The target was a sigma 54-interacting transcriptional regulator from Bacillus.

Target sequence: MAKQFTKNDQPVLITGEIGTGKSRFAQEMAHSFAAQASMKYIYCPIVDEVTLQEAFTHAANHVLYLDEVSAFSIPMQHQVIRFLEDSPATKIIASSSLSLEAMSVSSSFLPELFYRLNVLHIP

Starting minibinder sequence: HSEEELLLKMISLFFLFVRAIAEGDDERAERYEERLEEIIEILEESDSPTAQKIVRILRGFLEMYRGYQ

Structure prediction before any mutation:
Amino acid sequence: MAKQFTKNDQPVLITGEIGTGKSRFAQEMAHSFAAQASMKYIYCPIVDEVTLQEAFTHAANHVLYLDEVSAFSIPMQHQVIRFLEDSPATKIIASSSLSLEAMSVSSSFLPELFYRLNVLHIP
Amino acid sequence: HSEEELLLKMISLFFLFVRAIAEGDDERAERYEERLEEIIEILEESDSPTAQKIVRILRGFLEMYRGYQ
């Protein structure tokens, strides 16, 4: 099934204040919305490399939302880059409460991934 | 196209809204909710089945949120 969510395949980067607060309600909303909208939702802080690869295998032709992408380890960031190269039709939306630019300077976030995700800013 | 941009903005605002709720930031959550309603009102008039589907889904979640408070 091809995704018909948007016709623009460019990744979207959401920046702004996104904290670490907890709410069962909020997590339920995020996952339920994603399922109903035929999206894949990933909460990056709790995902390992195997789970991420499995998610990518099933994300083809879906919209993929990466919540708190700054939490990915360098190997996982490379997995995202490879996925973007291998599946250009998949729309990726990413969020981060931390400055990806600052993390790129400190080598905690790959500059290549930062540039690939920094296509559309939504204030 | 303008409609695709609005759909993407609506989706992004929803996840920002959800994050504001998770943080307990009621002011930000309310502001994102207001921005969401503005876009929903525009897209409700769209002939696009995709826009109508997403609007229905979002309205369901906003109603659930309001009942949860």

All structures and outcomes here were computed, and none was measured by experiment.

## Candidate 1: positions 4 and 15

The predicted outcome of Glu4→Asp/Phe15→Met for engagement of the target was a loss. In the binder's first helix, Glu4 had hydrogen-bonded to the backbone of target Lys7, and Phe15 had nestled among target Ala30, Phe33, Met39, Tyr41 and Tyr65. The variant could not be placed reliably. Losing so well surrounded a ring was a plausible cause, although the shorter acid could also have contributed. The starting design remained the baseline, the best design so far.

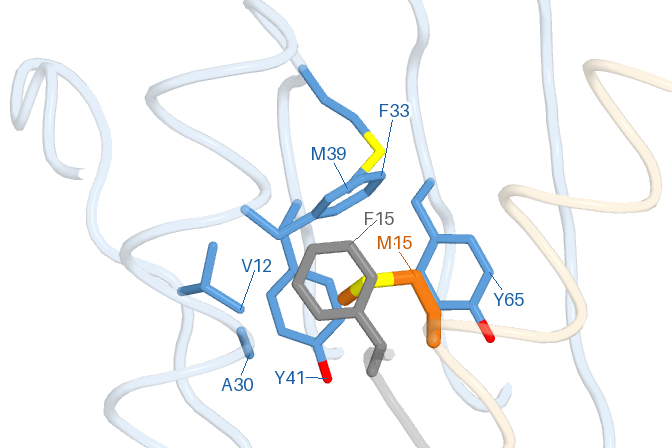
Binder Phe15→Met near target Phe33, Met39, Tyr41 and Tyr65, with the old side chain gray, the new one orange and target residues blue. These views use one predicted model apiece and draw its polar contacts as dashes; a bond that most other predictions lack is treated as absent in the text.

## Candidate 2: positions 14 and 22

Carrying Phe14→Trp/Ala22→Pro, the modelled complex appeared about as stable as the baseline. In helix 1, the larger tryptophan kept the contact with target Phe33 and also reached Met29, while proline rested against target Ser23, which alanine had only grazed. The added contact brought no clear benefit, and neither swap was kept.

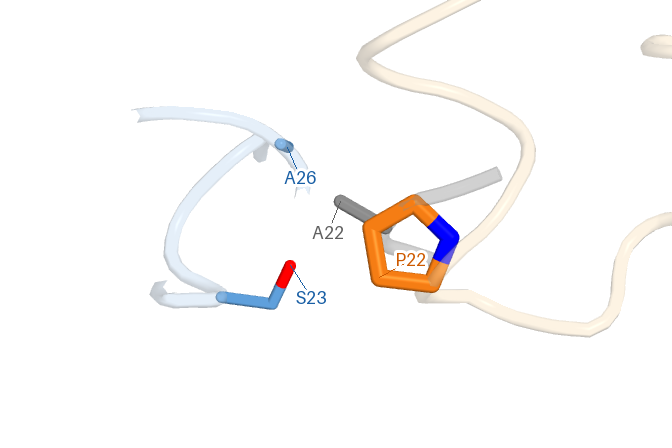
Binder Ala22→Pro beside target Ser23 and Ala26, with the old binder laid onto the new pose.

## Candidate 3: positions 8, 23, 58 and 61

Following Leu8→Arg/Glu23→Arg/Leu58→Ile/Phe61→Leu, the target was predicted to be bound worse than by the baseline. Binder Leu8 had lain against target Val12 and Ile93, while binder Glu23 had made only glancing contact. In helix 3, Leu58 and Phe61 had both met target Phe33. No dependable pose emerged, so the blame could not be divided among the four swaps, and all were dropped.

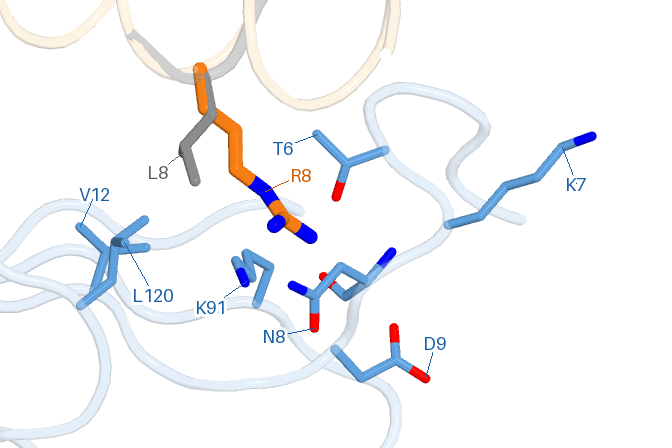
Binder Leu8→Arg near target Lys7, Val12 and Lys91, with the variant laid onto the earlier pose.

## Candidate 4: positions 8, 9, 17 and 61

Under Leu8→Asn/Lys9→Arg/Phe17→Met/Phe61→Leu, the computed affinity moved upward. Binder Asn8 met target Lys91 in place of Val12 and Ile93, and binder Leu61 kept target Phe33 but gave up Met29 and Ser32. The new Arg9 and Met17 made no lasting target contact.

The binder also shifted: its Asp26 gained a salt bridge to target Lys22, and its Tyr65 reached target Met29 as its Val18 left that residue. The gain may have come from this reseating, but no single swap could be credited. All four entered the baseline.

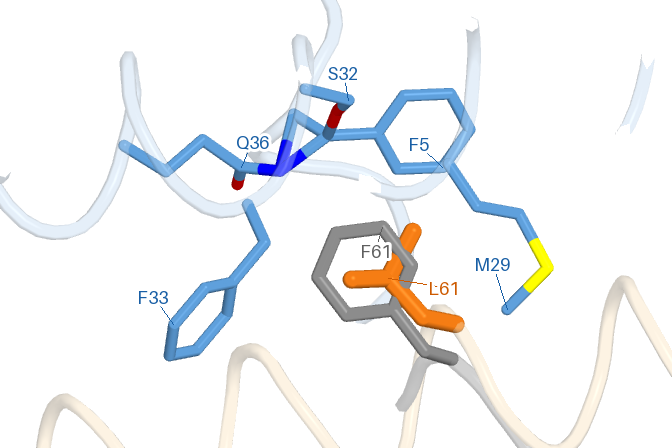
Binder Phe61→Leu beside target Met29, Ser32 and Phe33.

## Candidate 5: position 57

With Ile57→Glu, predicted binding went down sharply. Ile57, in binder helix 3, had covered target Phe33, Gln36 and Ala37, and the variant found no convincing placement. A carboxylate is costly to remove from water without a compensating partner, which probably made it a poor match for this largely nonpolar patch. Isoleucine stayed.

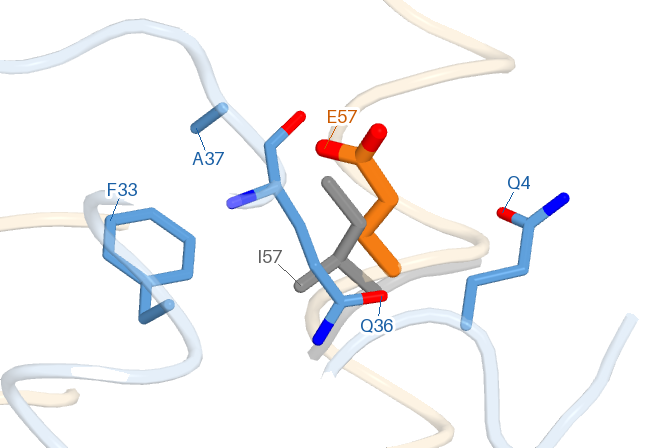
Binder Ile57→Glu, overlaid on the earlier pose, near target Phe33, Gln36 and Ala37.

## Candidate 6: position 21

As for Ile21→Val, the binder ended up binding far worse in the prediction. Ile21, late in helix 1, had touched target Ala26, and with valine the pose became uncertain. Valine is also branched and nonpolar but one carbon smaller, so reach may have mattered, although that contact alone hardly explained so large a loss. The swap was discarded.

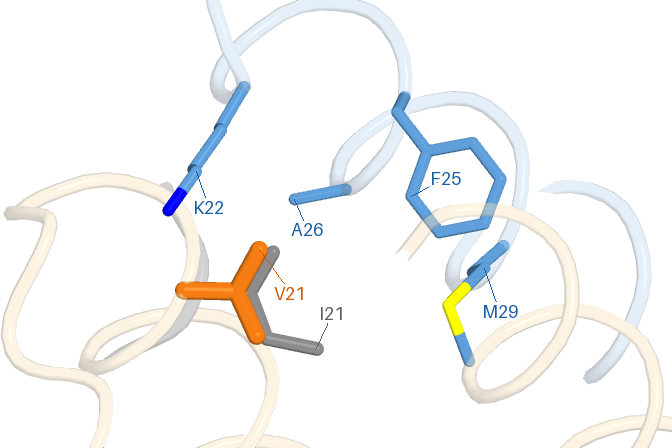
Binder Ile21→Val, overlaid on the earlier pose, near target Lys22, Phe25, Ala26 and Met29.

## Candidate 7: position 12

The outcome of Ser12→Leu for engagement of the target was a large predicted improvement. In helix 1, serine had merely brushed target Lys91, whereas leucine settled against target Val12 and Ile122. A larger, nonpolar side chain apparently covered hydrophobic strand surface that serine had left unused. Elsewhere, binder Phe14 reached target Ala30, and binder Arg19 gained a hydrogen bond to target Ser95. This candidate became the baseline.

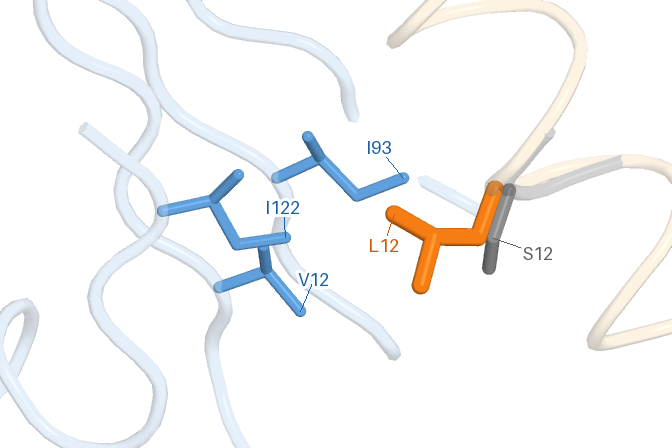
Binder Ser12→Leu with target Val12, Ile93 and Ile122, the old binder laid onto the new pose.

## Candidate 8: position 16

Carrying Leu16→His, the modelled complex appeared far less stable than the baseline. Both side chains reached from helix 1 to target Ile14 and Ile122, but the polar imidazole presumably suited these hydrocarbon neighbours less well. Binder Arg19 also lost its packing against target Ser95 and its hydrogen bond to the Ser96 backbone. Keeping the same neighbours was evidently not enough, and leucine was retained.

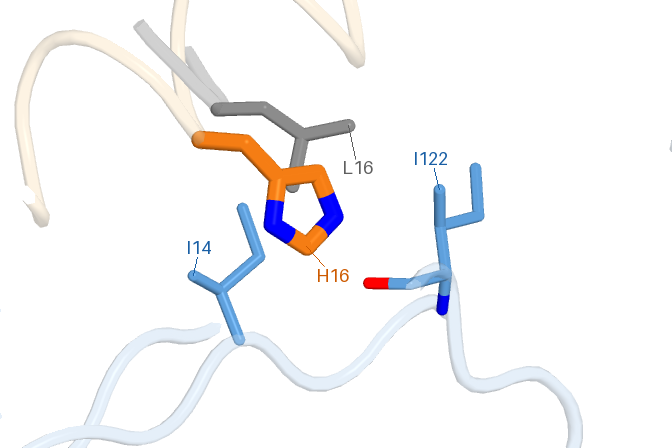
Binder Leu16→His against target Ile14 and Ile122.

## Candidate 9: positions 53 and 58

Following Lys53→Met/Leu58→Gln, the target was expected to be bound far worse than by the baseline. In binder helix 3, Lys53 had only skimmed target Gln36 and Ser38, whereas Leu58 had leaned on target Phe33. No trustworthy pose resulted. A polar amide beside that ring seemed the likelier problem, though it was not tested alone. Both swaps were dropped.

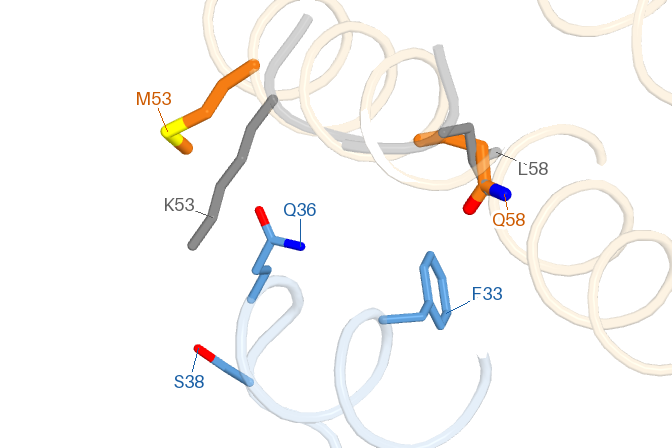
Binder Lys53→Met/Leu58→Gln, overlaid on the earlier pose, with target Phe33, Gln36 and Ser38.

## Candidate 10: positions 11 and 26

Under Ile11→Ser/Asp26→Tyr, the computed affinity moved steeply downward. Binder Ile11, in helix 1, had packed against target Phe33 and Met39, and binder Asp26, in helix 2, had paired with target Lys22. The swaps removed nonpolar bulk and a complementary charge together, and the complex could no longer be modelled with confidence. Either loss might have sufficed. The baseline stood.

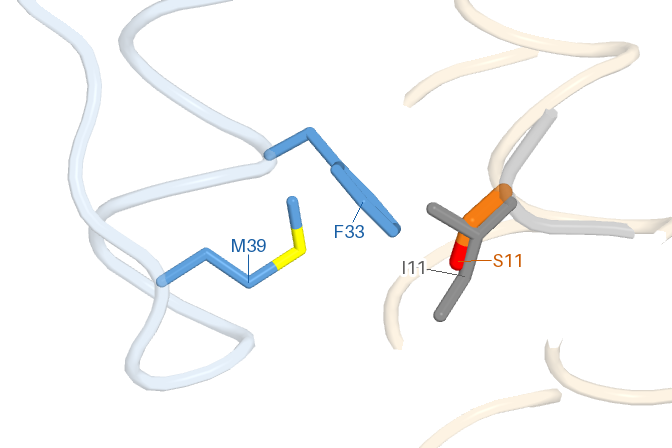
Binder Ile11→Ser, overlaid on the earlier pose, beside target Phe33 and Met39.

## Candidate 11: positions 65 and 68

With Tyr65→Trp/Tyr68→Asp, predicted binding went down. At the end of binder helix 3, Trp65 still met target Phe25 and Met29, and Asp68 still met target Phe25, so the contacts did not explain the decline. An acid may have been a poorer partner than tyrosine for an aromatic ring. Both tyrosines stayed.

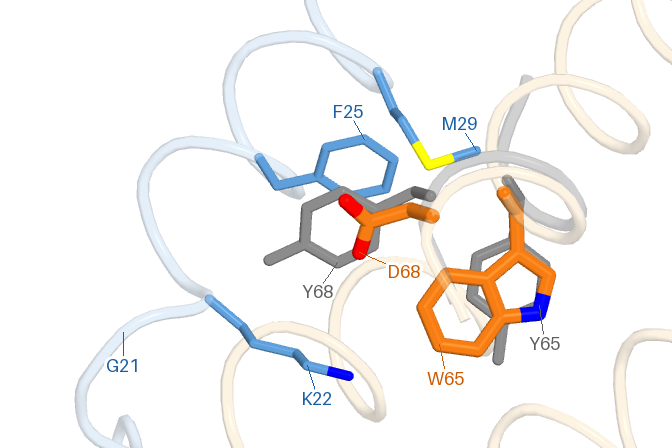
Binder Tyr65→Trp/Tyr68→Asp near target Lys22, Phe25 and Met29.

## Candidate 12: positions 21 and 54

As for Ile21→Asn/Ile54→Leu, the binder ended up with far weaker predicted binding. Its Ile21 had pressed against target Lys22 and Ala26, but asparagine scarcely reached the target. In helix 3, Leu54 kept target Ala37 and added Phe33, while binder Met64 lost target Phe25 and Met29. Together with the earlier valine result, this suggested that position 21 needed isoleucine's nonpolar bulk, although position 54 could have shared the blame. Neither swap was kept.

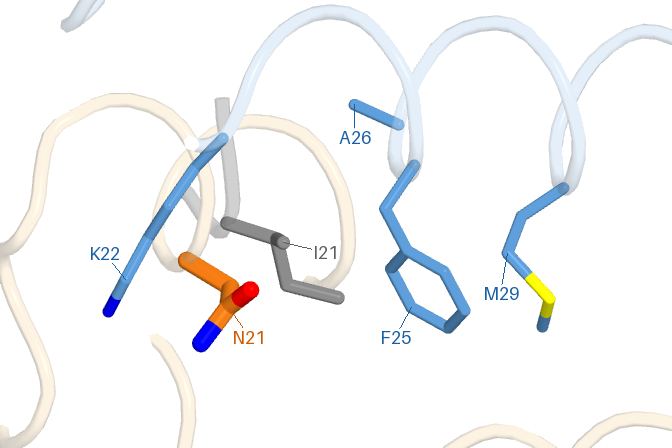
Binder Ile21→Asn near target Lys22, Phe25 and Ala26.

## Candidate 13: positions 23 and 24

The computed outcome of Glu23→Ser/Gly24→Asp for engagement of the target was an improvement. At the end of helix 1, Glu23 had rested on target Gly16, and the adjoining Gly24 had lacked a steady partner. Now binder Ser23 hydrogen-bonded to the backbone of target Glu17, while binder Asp24 touched target Gly19 and bonded to the Thr20 backbone. Binder Arg28 also gained a hydrogen bond to the backbone of target Pro123.

Loops often leave backbone groups free, which may explain why short polar side chains suited this glycine-rich stretch. The pair joined the baseline, their separate shares unknown.

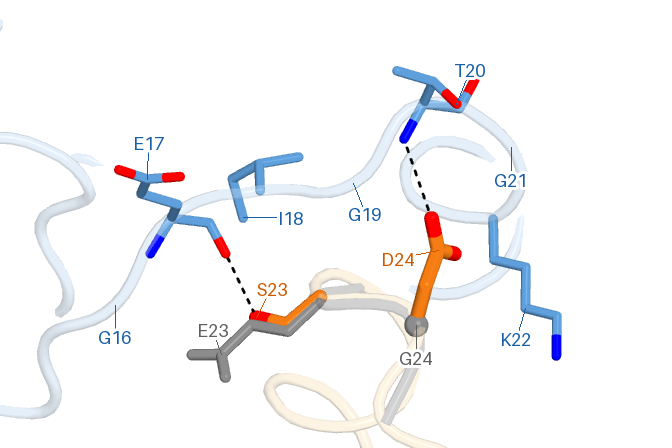
Binder Glu23→Ser/Gly24→Asp alongside target residues Gly16 to Lys22.

## Candidate 14: position 12

Carrying Leu12→Tyr, the predicted complex appeared less stable than the baseline. Leucine had contacted target Phe5, Val12 and Ile122. Tyrosine kept the first two, traded Ile122 for Ile93 and hydrogen-bonded to the backbone of target Asn8, while binder Ile54 lost target Phe33. The new bond apparently did not repay the altered packing around a larger, flatter side chain, and leucine stayed.

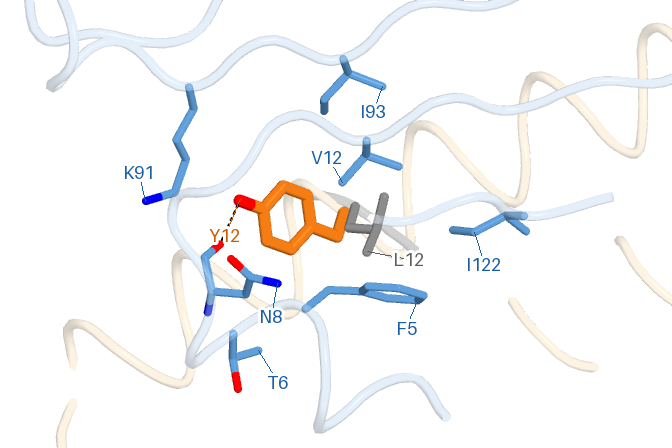
Binder Leu12→Tyr among target Phe5, Asn8, Val12, Ile93 and Ile122.

## Candidate 15: positions 12, 19, 53 and 58

Following Leu12→Phe/Arg19→Lys/Lys53→Phe/Leu58→Thr, the target was predicted to be bound much worse than by the baseline. Binder Arg19, in helix 1, had formed salt bridges with target Asp67 and Glu68, and hydrogen bonds to target Ser95 and the backbones of Gly16 and Ser96. Lysine kept the charge but lacked arginine's broad array of donors. The swaps also replaced two interface leucines and the peripheral Lys53, and without a credible pose the causes stayed entangled. None was adopted.

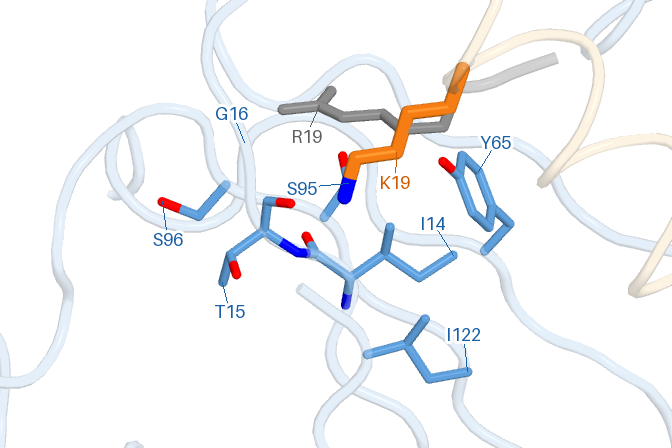
Binder Arg19→Lys, overlaid on the earlier pose, near target Ile14, Gly16, Ser95 and Ser96.

## Candidate 16: positions 5 and 19

Under Glu5→Lys/Arg19→Ser, the modelled affinity moved downward. Binder Ser19 only grazed target Ile14 and Thr15, leaving arginine's polar network unmade. Early in helix 1, where Glu5 had hardly met the target, Lys5 put a positive charge near target Lys7. Both the missing bonds and the repulsion could have hurt, and the baseline was unchanged.

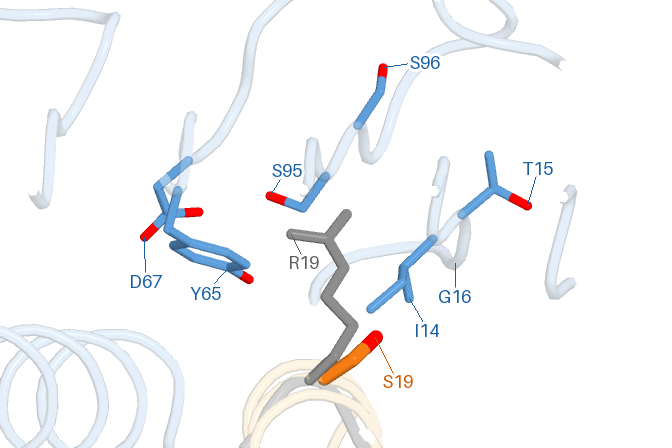
Binder Arg19→Ser near target Ile14, Thr15, Asp67 and Ser95.

## Candidate 17: position 12

With Leu12→Lys, expected binding went down steeply. Leucine had sat among target Phe5, Val12 and Ile122, and the lysine variant had no reliable pose. Burying a charge there was probably costly. Leucine had now outperformed serine, tyrosine and lysine in single swaps, suggesting a site suited to a medium-sized nonpolar group, and it was retained.

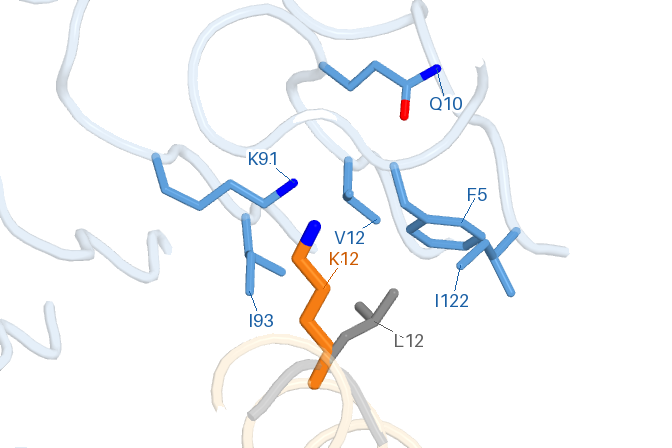
Binder Leu12→Lys, overlaid on the earlier pose, among target Phe5, Val12, Lys91 and Ile122.

## Candidate 18: positions 5 and 65

As for Glu5→Lys/Tyr65→Met, the binder ended up binding worse in the model. Its Lys5 had no persistent partner, and its Met65 kept tyrosine's contacts with target Phe25 and Met29. Although binder Leu61 gained target Met29, binder Ile21, Asp24 and Met64 lost target Ala26, Gly19 and Phe25, respectively. The cost may therefore have been spread across the surrounding interface. Both swaps were discarded.

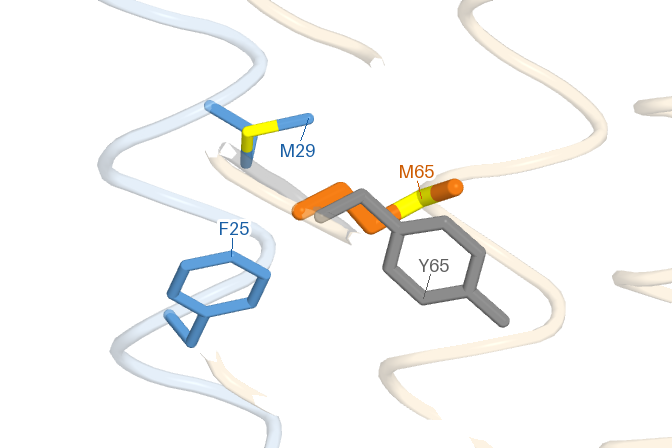
Binder Tyr65→Met against target Phe25 and Met29.

## Candidate 19: position 64

The outcome of Met64→Gly for engagement of the target was a large predicted loss. Met64, in binder helix 3, had lain across target Phe25 and Met29, and the variant could not be positioned confidently. Glycine has no side chain and tends to destabilize helices, so both packing and fold may have suffered. Methionine stayed.

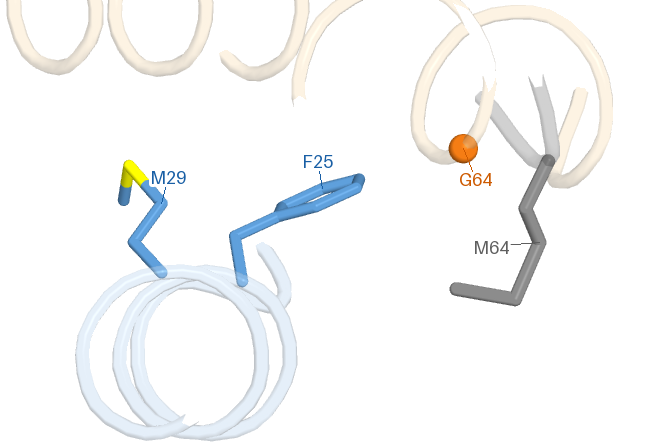
Binder Met64→Gly, overlaid on the earlier pose, beside target Phe25 and Met29.

## The resulting design

Candidate 13 was the best overall, with a confidently modelled interface and far better predicted binding than the start. It carried Leu8→Asn/Lys9→Arg/Phe17→Met/Phe61→Leu from candidate 4, Ser12→Leu from candidate 7, and its own Glu23→Ser/Gly24→Asp.

Final sequence: HSEEELLNRMILLFFLMVRAIASDDDERAERYEERLEEIIEILEESDSPTAQKIVRILRGLLEMYRGYQ

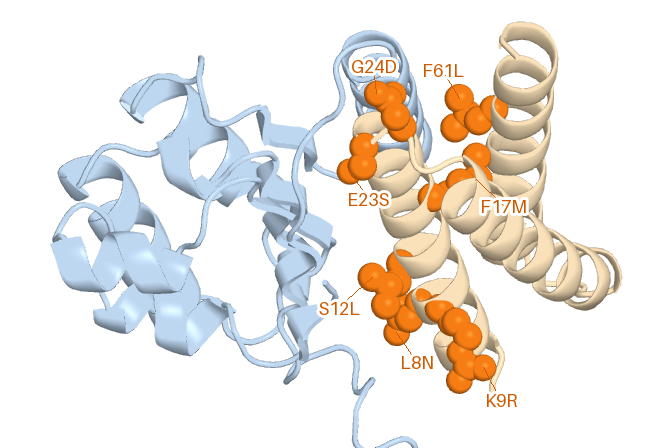
The whole final complex, with the target pale blue, the binder pale orange and side chains that differ from the start as orange spheres.

## What this target wanted from a binder

The predictions favored nonpolar side chains over two target surfaces. On the strands, binder Leu12 and Leu16 covered target Val12, Ile14 and Ile122. Along the target stretch from Phe25 to Met39, the binder supplied Ile11, Phe14, Phe15 and Ile21 from helix 1, and Ile54, Ile57, Leu58, Leu61, Met64, Tyr65 and Tyr68 from helix 3, with target Phe33 a frequent partner. Single swaps gave the clearest support to binder Leu12, Leu16, Ile21, Ile57 and Met64.

The favored polar residues had specific partners: binder Arg19 with target Asp67, Glu68 and nearby backbone, binder Asp26 with target Lys22, and the binder's short Ser23 and Asp24 with the backbone of the target's glycine-rich loop. These assignments rested on combined swaps and were less certain.

The predictions argued against lysine, tyrosine or serine at binder position 12, histidine at 16, an acid at 57, and trimming the side chains at 21 or 64. More tentatively, they disfavored polar residues at 11 and 58, replacing Arg19, and removing the rings at 15, 65 and 68.